The target is histidyl-tRNA synthetase from Phaeodactylibacter.

Target sequence: MKYRRLRNEELKELEKEFINFLAANQVTADDWKKIKEEDNDKADRLIEIFSDMVFDKVLEDVEYLEHKTPHDLKAFRFGEEQAEMNGLKIEGESSVDLTQQQSPQQMQEQLKLTGARLKLYTAEKKYAESRKMEIFHLMEGGALISRDGALFKSLESLKA

Starting binder sequence: NISIENYVDDNGFTVFEVIEIDDDDIILELLSAGQPSVEQDIKEHGQDPRPGWVARAFRDALRR

Backbone model:
Amino acid sequence: MKYRRLRNEELKELEKEFINFLAANQVTADDWKKIKEEDNDKADRLIEIFSDMVFDKVLEDVEYLEHKTPHDLKAFRFGEEQAEMNGLKIEGESSVDLTQQQSPQQMQEQLKLTGARLKLYTAEKKYAESRKMEIFHLMEGGALISRDGALFKSLESLKA
Amino acid sequence: NISIENYVDDNGFTVFEVIEIDDDDIILELLSAGQPSVEQDIKEHGQDPRPGWVARAFRDALRR
């Protein structure tokens, strides 16, 4: 309903937590085996409720995300009304990989060799559904939680 | 070197400001802001967190 059903691999990784959830709902391990075999609709409802609880817990306190690729670094901050993004990208052909350690001089030399350009960009988005849903979609796309927002803040400081 | 371009990216974000960076001091500052590294993320989280991110994120959220 809210997010998605946990994949079987994800549910297996959270088996201990799922068993505890079932116990809190008066469902023993033996009860669960019977439900899976005899009442698929109830099994699906239990998994969906657990899935939404897991995602709600993950998403409730997220303030920053990062999405890093060799030519594009994105840093996100999530406010109450909208998300903000600072990005750093390479435009043009280049062997520079922003995700790797390298000296500033080497990076500059490589960019100049091919005529590639380094660009800092700013973006925003008003939430289409909810703050949690926006964070969820970005994480499904490969964004990672950044607890301190270091990349976002560093890119922000370059605009001053 | 500030350029304003209004376009919408693949995630629905409206890009409204673009600055070209060509200063050595700016590049050095970016490198010192914290190294963007998949290798560092794997070391801190024990594996590439993009696949299978849910269980790790949930357990981390519970510990707080």
């Amino acid at each position: 309903m809210k997010y998605r059903r946990l994949r079987n691999e994800e549910l297996k990784e959270l088996e201990k937590e799922f068993i505890n959830f079932l116990a809190a709902n008066q469902v023993t391990a033996d009860d669960w085996k019977k439900i899976k075999e005899e009442d698929n609709d109830k099994a699906d409802r239990l998994i969906e409720i657990f899935s939404d609880m897991v995602f709600d817990k993950v998403l409730e306190d997220v303030e920053y995300l990062e999405h890093k690729t060799p030519h594009d670094l994105k840093a996100f901050r999530f406010g109450e009304e909208q998300a903000e993004m600072n990005g750093l990208k390479i435009e043009g052909e280049s062997s520079v990989d922003l995700t790797q350690q390298q000296s500033p001089q080497q990076m500059q030399e490589q960019l100049k060799l091919t005529g590639a350009r380094l660009k800092l960009y700013t973006a925003e988005k008003k939430y289409a559904e909810s703050r949690k849903m926006e964070i969820f979609h970005l994480m499904e796309g490969g964004a990672l939680i950044s607890r301190d927002g270091a990349l976002f803040k560093s890119l922000e400081s370059l605009k001053a | 070197n500030i350029s304003i371009e209004n376009y919408v990216d693949d995630n629905g974000f409206t890009v409204f400001e673009v600055i070209e960076i060509d200063d050595d001091d700016i590049i050095l500052e970016l490198l010192s802001a914290g190294q963007p590294s998949v290798e560092q993320d794997i070391k801190e989280h024990g594996q590439d967190p993009r696949p299978g991110w849910v269980a790790r994120a949930f357990r981390d959220a519970l510990r707080r």

All structures and binding outcomes described here are computed predictions rather than measurements.

## Design 1: I21L

Editing the binder by I21L leaves predicted affinity level. In this loop position, leucine reproduces isoleucine's backbone hydrogen bond with target Leu118 and its contact with target Leu118 and Leu120, suggesting that either isomer suits this nonpolar patch. The starting binder remains the incumbent, the best design so far and the basis for the next.

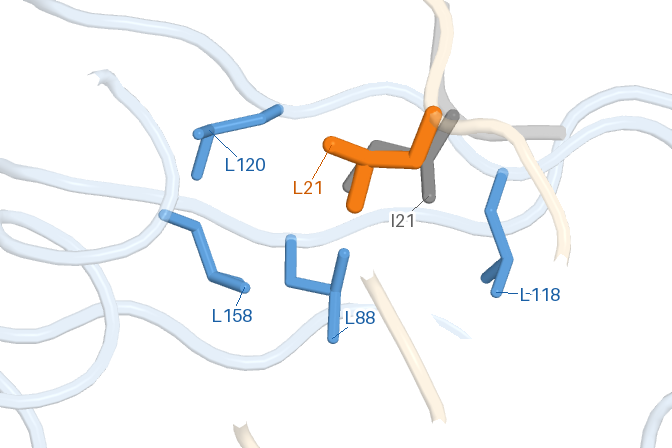
I21L beside target Leu118 and Leu120, with the old side chain gray, the new one orange and target residues blue. Throughout, dashed lines are the polar contacts of just the one model drawn; only those that persist from model to model count as bonds in the text.

## Design 2: I19W, L31S, F58E

Together, I19W, L31S and F58E are predicted to make the design bind worse, and are discarded. On the binder's second strand, Trp19 adds contact with target Leu120, Tyr121, Thr122 and Lys159. However, first-helix Ser31 largely gives up target Pro104 and Met107, while second-helix Glu58 loses target Glu17, Val54 and Val58. Replacing hydrophobic side chains with polar ones probably outweighs the gain, although no edit is isolated.

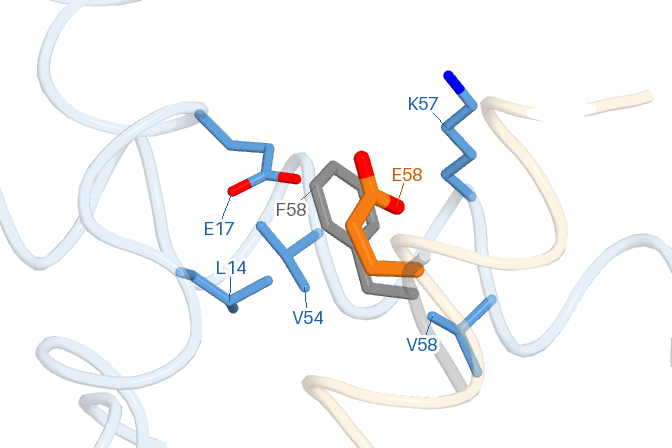
F58E among target Leu14, Glu17, Val54, Lys57 and Val58.

## Design 3: W53Q

With W53Q, the binder is expected to grip the target about as well as the incumbent, which stands. Tryptophan in the second helix lies against target Phe55 and Met139. Glutamine loses the former, but reaches target Leu144 and hydrogen-bonds to the target backbone at Ala143 and Ile145, plausibly compensating for the missing ring.

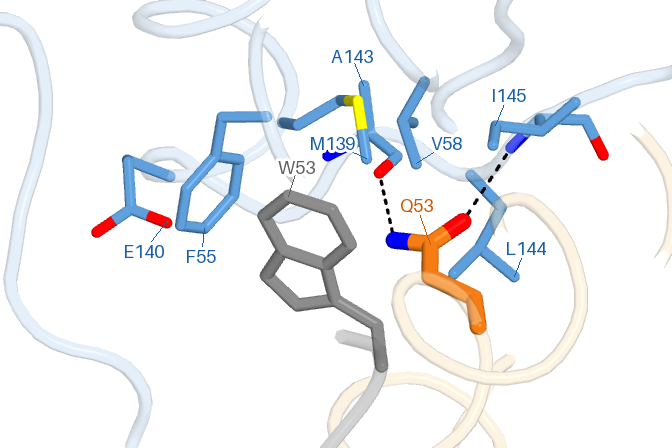
W53Q near target Phe55, Met139, Ala143, Leu144 and Ile145.

## Design 4: T14Q, I21L, I27R

Should T14Q, I21L and I27R be made, predicted recognition continues essentially unaltered, so none is kept. Binder positions 14 and 21 retain their backbone bonds. In the first helix, arginine surrenders most of isoleucine's contact with target Pro104, Met107 and Gln108. A new salt bridge from binder Asp23 to target Lys112 may help offset this.

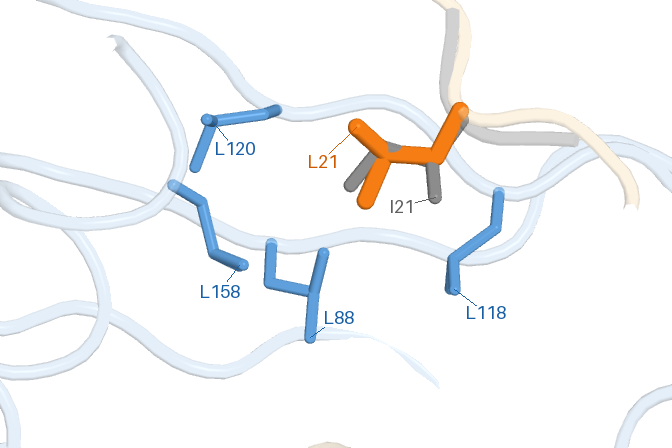
I21L with target Leu88, Leu118, Leu120 and Leu158.

## Design 5: E20R

The edit E20R raises predicted affinity, and this design becomes the incumbent. Glutamate on the second strand rests against target Lys119; arginine also extends along target Arg117, despite their like charges. Local charge complementarity therefore does not explain the gain. It may arise partly elsewhere, as binder Asp24 acquires a salt bridge with target Lys112 and binder Leu28 meets target Gln105.

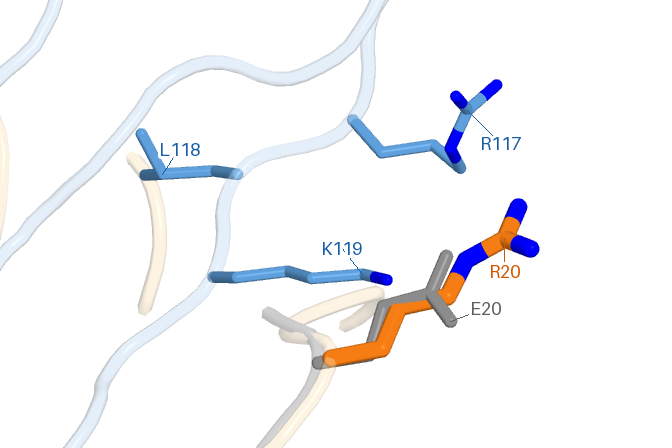
E20R alongside target Arg117, Leu118 and Lys119.

## Design 6: L31V

L31V makes the modelled design bind worse and is dropped. From the first helix, leucine reaches target Pro104, Met107, Gln108 and Leu118, whereas valine reaches only the proline. Binder Arg20 also loses its hold on target Arg117 and Lys119. Valine, shorter and less suited to helices, seems unable to fill this largely nonpolar site.

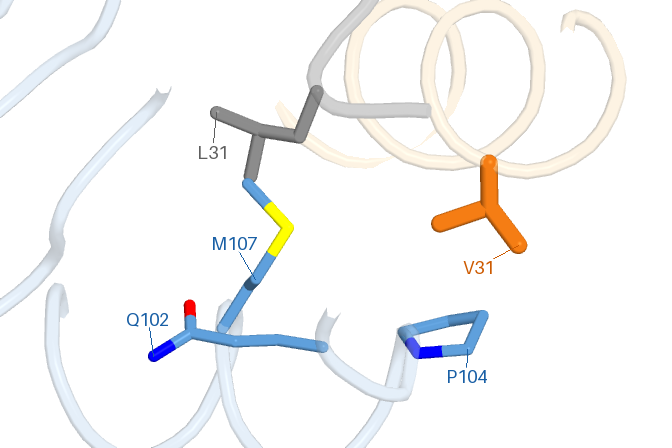
L31V near target Gln102, Pro104 and Met107, with the old binder laid onto the new pose.

## Design 7: G34I, V38I, F58Y

With G34I, V38I and F58Y, the binder is predicted to grip the target better, and all three enter the incumbent. In the first helix, Gly34 scarcely meets the target and Val38 makes no lasting contact. Binder Ile34 now nestles against target Leu73, Leu88 and Leu151, while binder Ile38 reaches target Lys68, Leu98, Gln100 and Gln101. Tyrosine at binder position 58 keeps phenylalanine's partners. Added hydrophobic burial along the first helix is a likely explanation, but the edits' contributions cannot be separated.

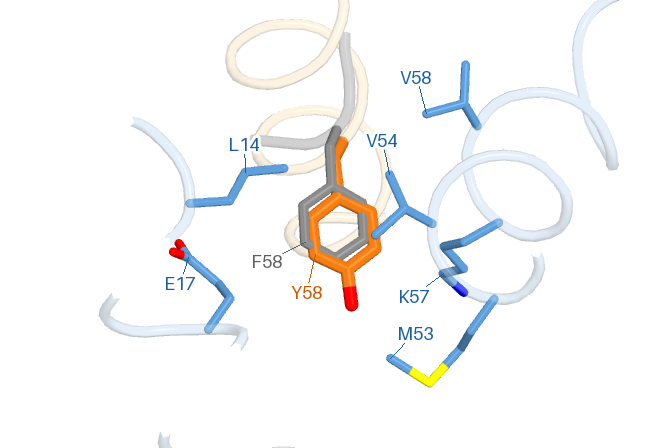
F58Y among target Glu17, Val54, Lys57 and Val58.

## Design 8: V8E, T14Q, L28E

If V8E, T14Q and L28E are introduced, expected recognition hardly changes, and the incumbent holds. Binder position 8, on the first strand, still has no stable partner, and position 14 keeps its backbone bond. In the first helix, Glu28 exchanges leucine's packing against target Pro104, Gln105 and Gln108 for a hydrogen bond to that same Gln105, apparently an even trade.

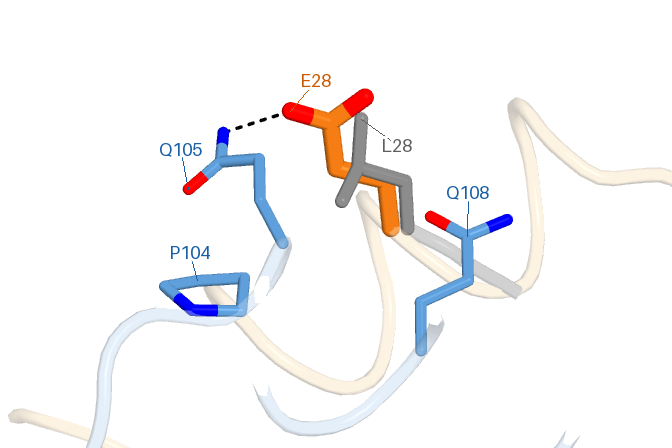
L28E beside target Pro104, Gln105 and Gln108.

## Design 9: F16Y

Predicted affinity is flat after F16Y, which is not retained. Either ring on the second strand covers target Thr122, Ala123 and Glu124, and the backbone pairing persists. The added hydroxyl finds no hydrogen-bonding partner on the target, which may explain the indifference.

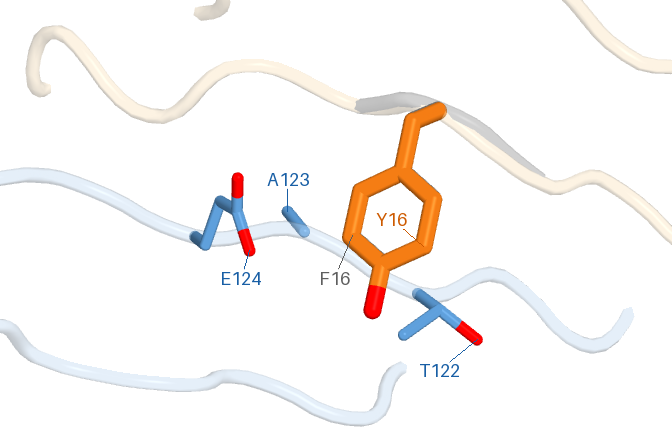
F16Y with target Thr122, Ala123 and Glu124.

## Design 10: I27V, L31V, I38F

The first-helix edits I27V, L31V and I38F are predicted to make binding far worse, and are rejected. Binder Val27 preserves isoleucine's contacts, but Val31 loses target Gln108 and Leu118. Binder Phe38 touches target Thr99 in place of Lys68, Leu98, Gln100 and Gln101. L31V is already unfavorable alone, and a rigid ring fitting poorly at position 38 may deepen the loss.

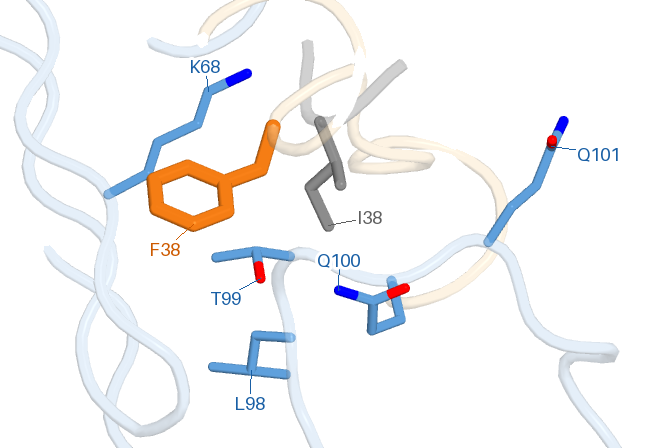
I38F near target Lys68, Leu98, Thr99, Gln100 and Gln101.

## Design 11: F13Y, T14W, L62D

With F13Y, T14W and L62D, the computed grip is about the same, leaving the incumbent in place. On the binder's second strand, Tyr13 stays in the pocket lined by target Phe76, Ala83, Met85 and Leu138 and adds a hydrogen bond to target Glu134. Binder Trp14 leans on target Glu124, and second-helix Asp62 forms a salt bridge with target Lys57. The new polar bonds may merely repay the cost of shedding water.

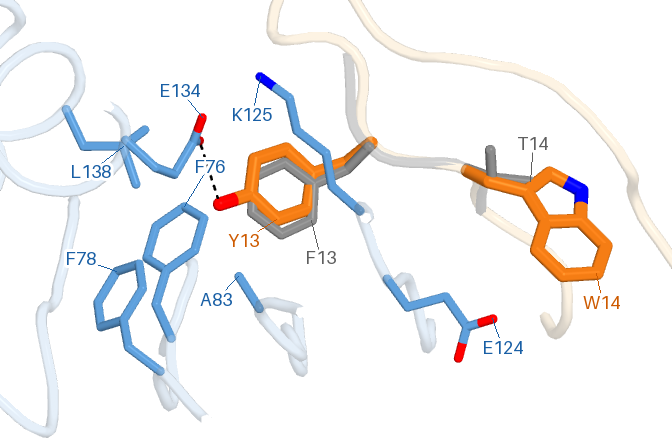
F13Y and T14W with target Phe76, Ala83, Glu124, Glu134 and Leu138.

## Design 12: H45F

Should H45F be made, recognition is predicted to stay much as it is, and the edit is set aside. Histidine and phenylalanine at this first-helix position both touch target Leu144, so the more hydrophobic ring appears to find little extra surface to bury.

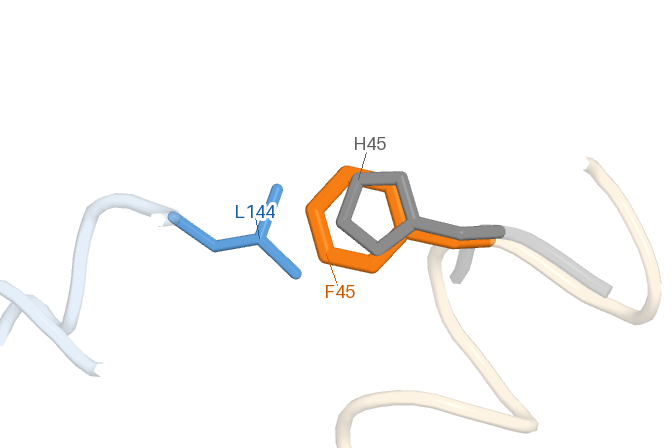
H45F next to target Leu144.

## Design 13: Y7L, G12V, E17L

The strand edits Y7L, G12V and E17L lower predicted affinity and are not adopted. Leucine cannot make the side-chain hydrogen bonds from binder Tyr7 to target Lys89 or from binder Glu17 to target Thr122. Binder Val12 gains contact with target Lys125, but may strain a backbone conformation that suits glycine. This design alone cannot distinguish these possible costs.

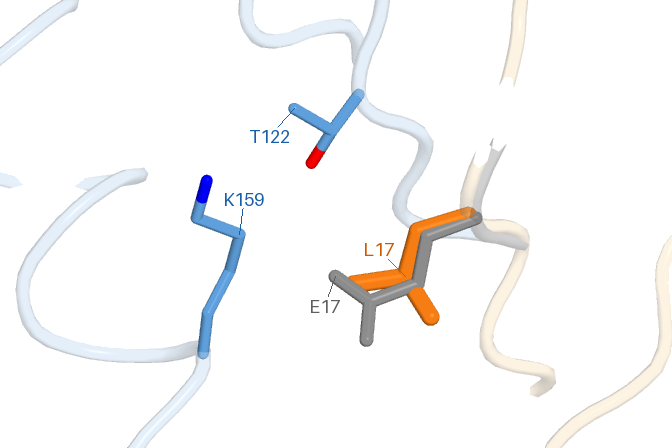
E17L near target Thr122 and Lys159.

## Design 14: Q35R, D41N, R64Q

Q35R, D41N and R64Q make no appreciable difference to modelled binding, and the incumbent continues. First-helix position 35 shifts its hydrogen bonding along the target backbone, from Gln102 to Leu98 and Gln100. Binder Asn41 forfeits aspartate's salt bridge with target Lys68, while terminal Gln64 removes a positive charge near target Arg147. Lost attraction and relieved repulsion may roughly cancel.

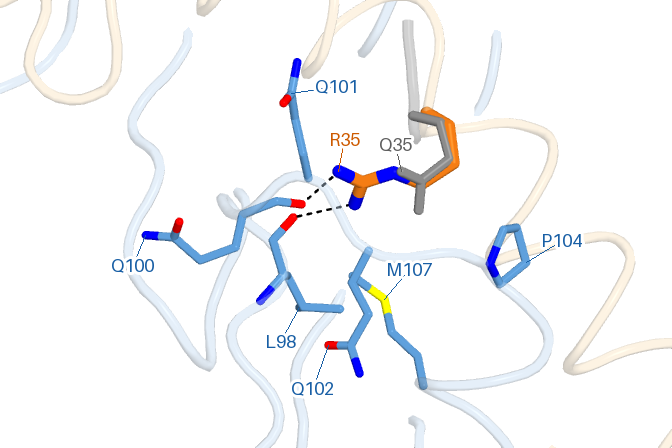
Q35R among target Leu98, Gln100, Gln102 and Pro104.

## Design 15: W53Q

With W53Q applied to the present incumbent, the predicted grip is about the same, and tryptophan stays. Glutamine again trades contact with target Phe55 for hydrogen bonds to the target backbone at Ala143 and Ile145. The repetition suggests that this site accepts either aromatic packing or polar bonding.

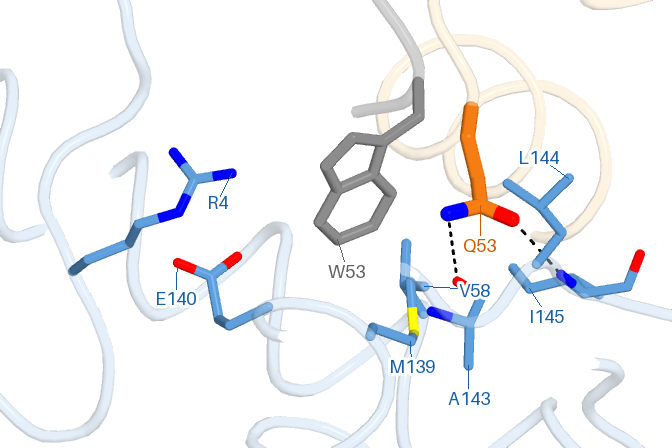
W53Q with target Met139, Ala143, Leu144 and Ile145.

## Design 16: T14H, R20I, P49M

If T14H, R20I and P49M are made, computed recognition is essentially unchanged, and none is carried forward. Binder His14 keeps the backbone bond, Ile20 loses target Arg117, and loop residue Met49 loses proline's contact with target Leu144. Binder Ile21 regains packing against target Leu118 and Leu120, perhaps in compensation. Arginine thus seems dispensable at position 20, and its earlier benefit may partly reflect the removal of glutamate.

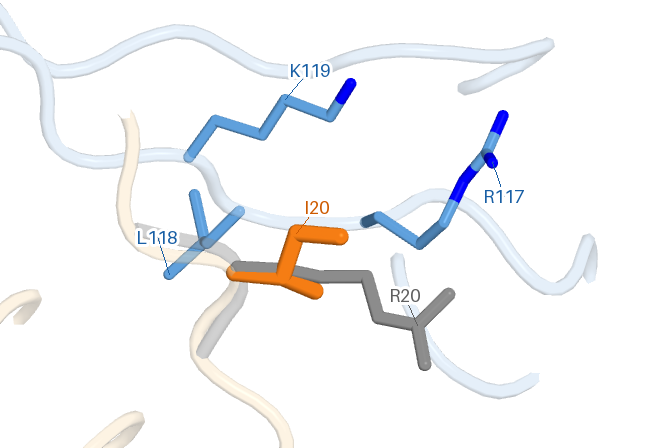
R20I alongside target Arg117, Leu118 and Lys119.

## Design 17: F13E, S37Q, R64H

After F13E, S37Q and R64H, predicted affinity falls sharply, so the incumbent is retained. Binder Glu13 abandons phenylalanine's hydrophobic pocket, where burying a charge would presumably be costly. First-helix Gln37 loses serine's hydrogen bonds to target Glu66 and Lys68, and binder His64 only grazes target Arg147. The vacated pocket is the likeliest cause, though it is not isolated here.

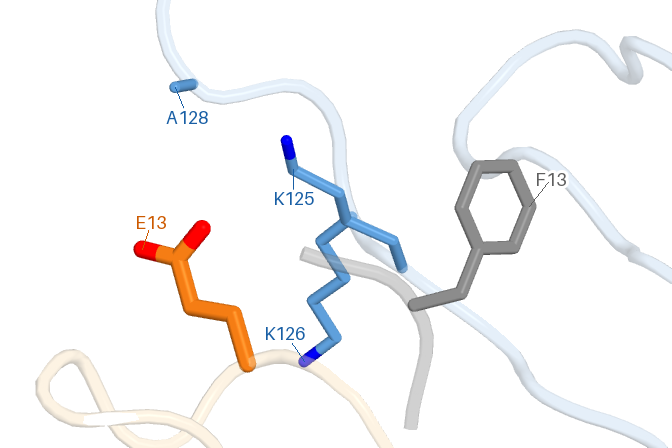
F13E near target Lys125, Lys126 and Ala128, with the old binder laid onto the new pose.

## Design 18: N11D, E17L, R64Q

N11D, E17L and R64Q are expected to leave binding much the same, and are not taken up. In a binder loop, Asp11 preserves the backbone hydrogen bond to target Lys125 and the contact with target Leu138. Binder Gln64 releases target Arg147, and binder Leu17 again lacks the side-chain bond to target Thr122. Tolerance of E17L here points toward Y7L or G12V as the liability in design 13.

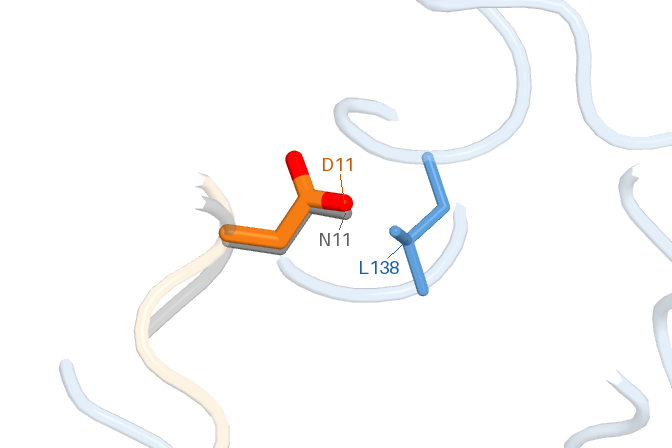
N11D beside target Leu138.

## Design 19: F13V

With F13V, the binder is predicted to grip the target far worse, and the edit is rejected. Valine touches only target Lys125, leaving the pocket around target Phe76, Ala83, Met85 and Leu138 unfilled. Binder Tyr7 and Asn11 also lose their hydrogen bonds to the target. Since tyrosine is tolerated, whereas valine and glutamate accompany large losses, the pocket appears to need aromatic bulk as well as hydrophobicity.

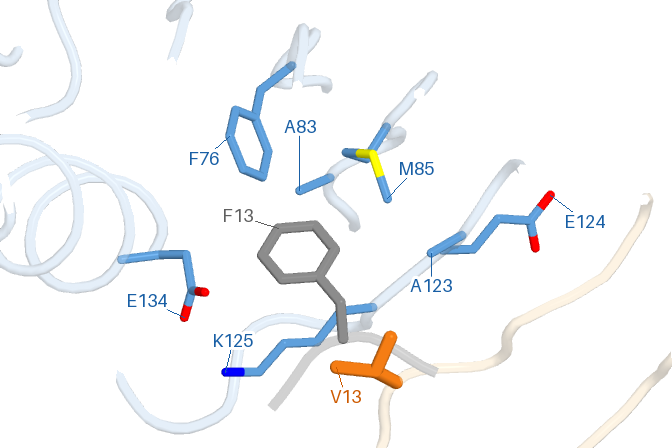
F13V with target Phe76, Ala83, Met85 and Lys125.

## The resulting binder

The best design overall is design 7, which carries E20R, G34I, V38I and F58Y. It is predicted to bind far better than the starting binder, and its interface is modelled with confidence.

Final binder sequence: NISIENYVDDNGFTVFEVIRIDDDDIILELLSAIQPSIEQDIKEHGQDPRPGWVARAYRDALRR

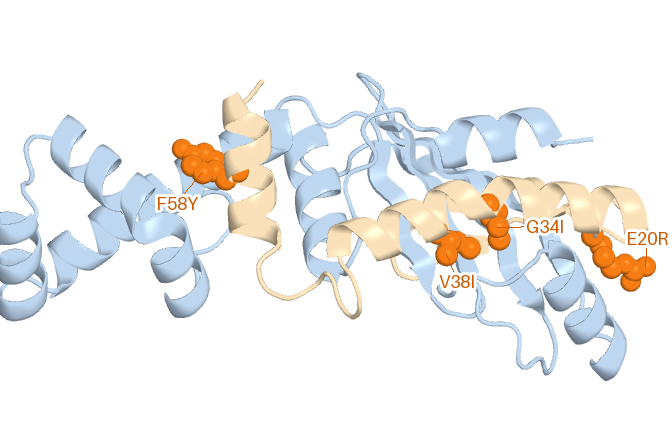
The whole final complex, with the target pale blue, the binder pale orange and side chains that differ from the start as orange spheres.

The predictions favor a binder whose second strand pairs with the target backbone from Leu118 to Glu124, anchored by phenylalanine or tyrosine at binder position 13. Along the first helix, they favor leucine at 31 against target Pro104, Met107 and Leu118, with isoleucines at 34 and 38 reaching the surfaces around target Leu73 and Leu98. In the second helix, an aromatic residue at 58 suits target Val54 and Val58. Binder positions 14, 16, 21, 45 and 53 accept the alternatives tried, and position 20 fares better with arginine than glutamate, although isoleucine also appears acceptable.

The predictions argue most directly against shortening binder Phe13 or Leu31 to valine. Less certainly, because the edits come in groups, they disfavor glutamate at 13 or 58, serine at 31, phenylalanine at 38, and replacing Tyr7 and Gly12 together. On the whole, they reward nonpolar side chains sized to the target's hydrophobic sites more consistently than additional polar bonds.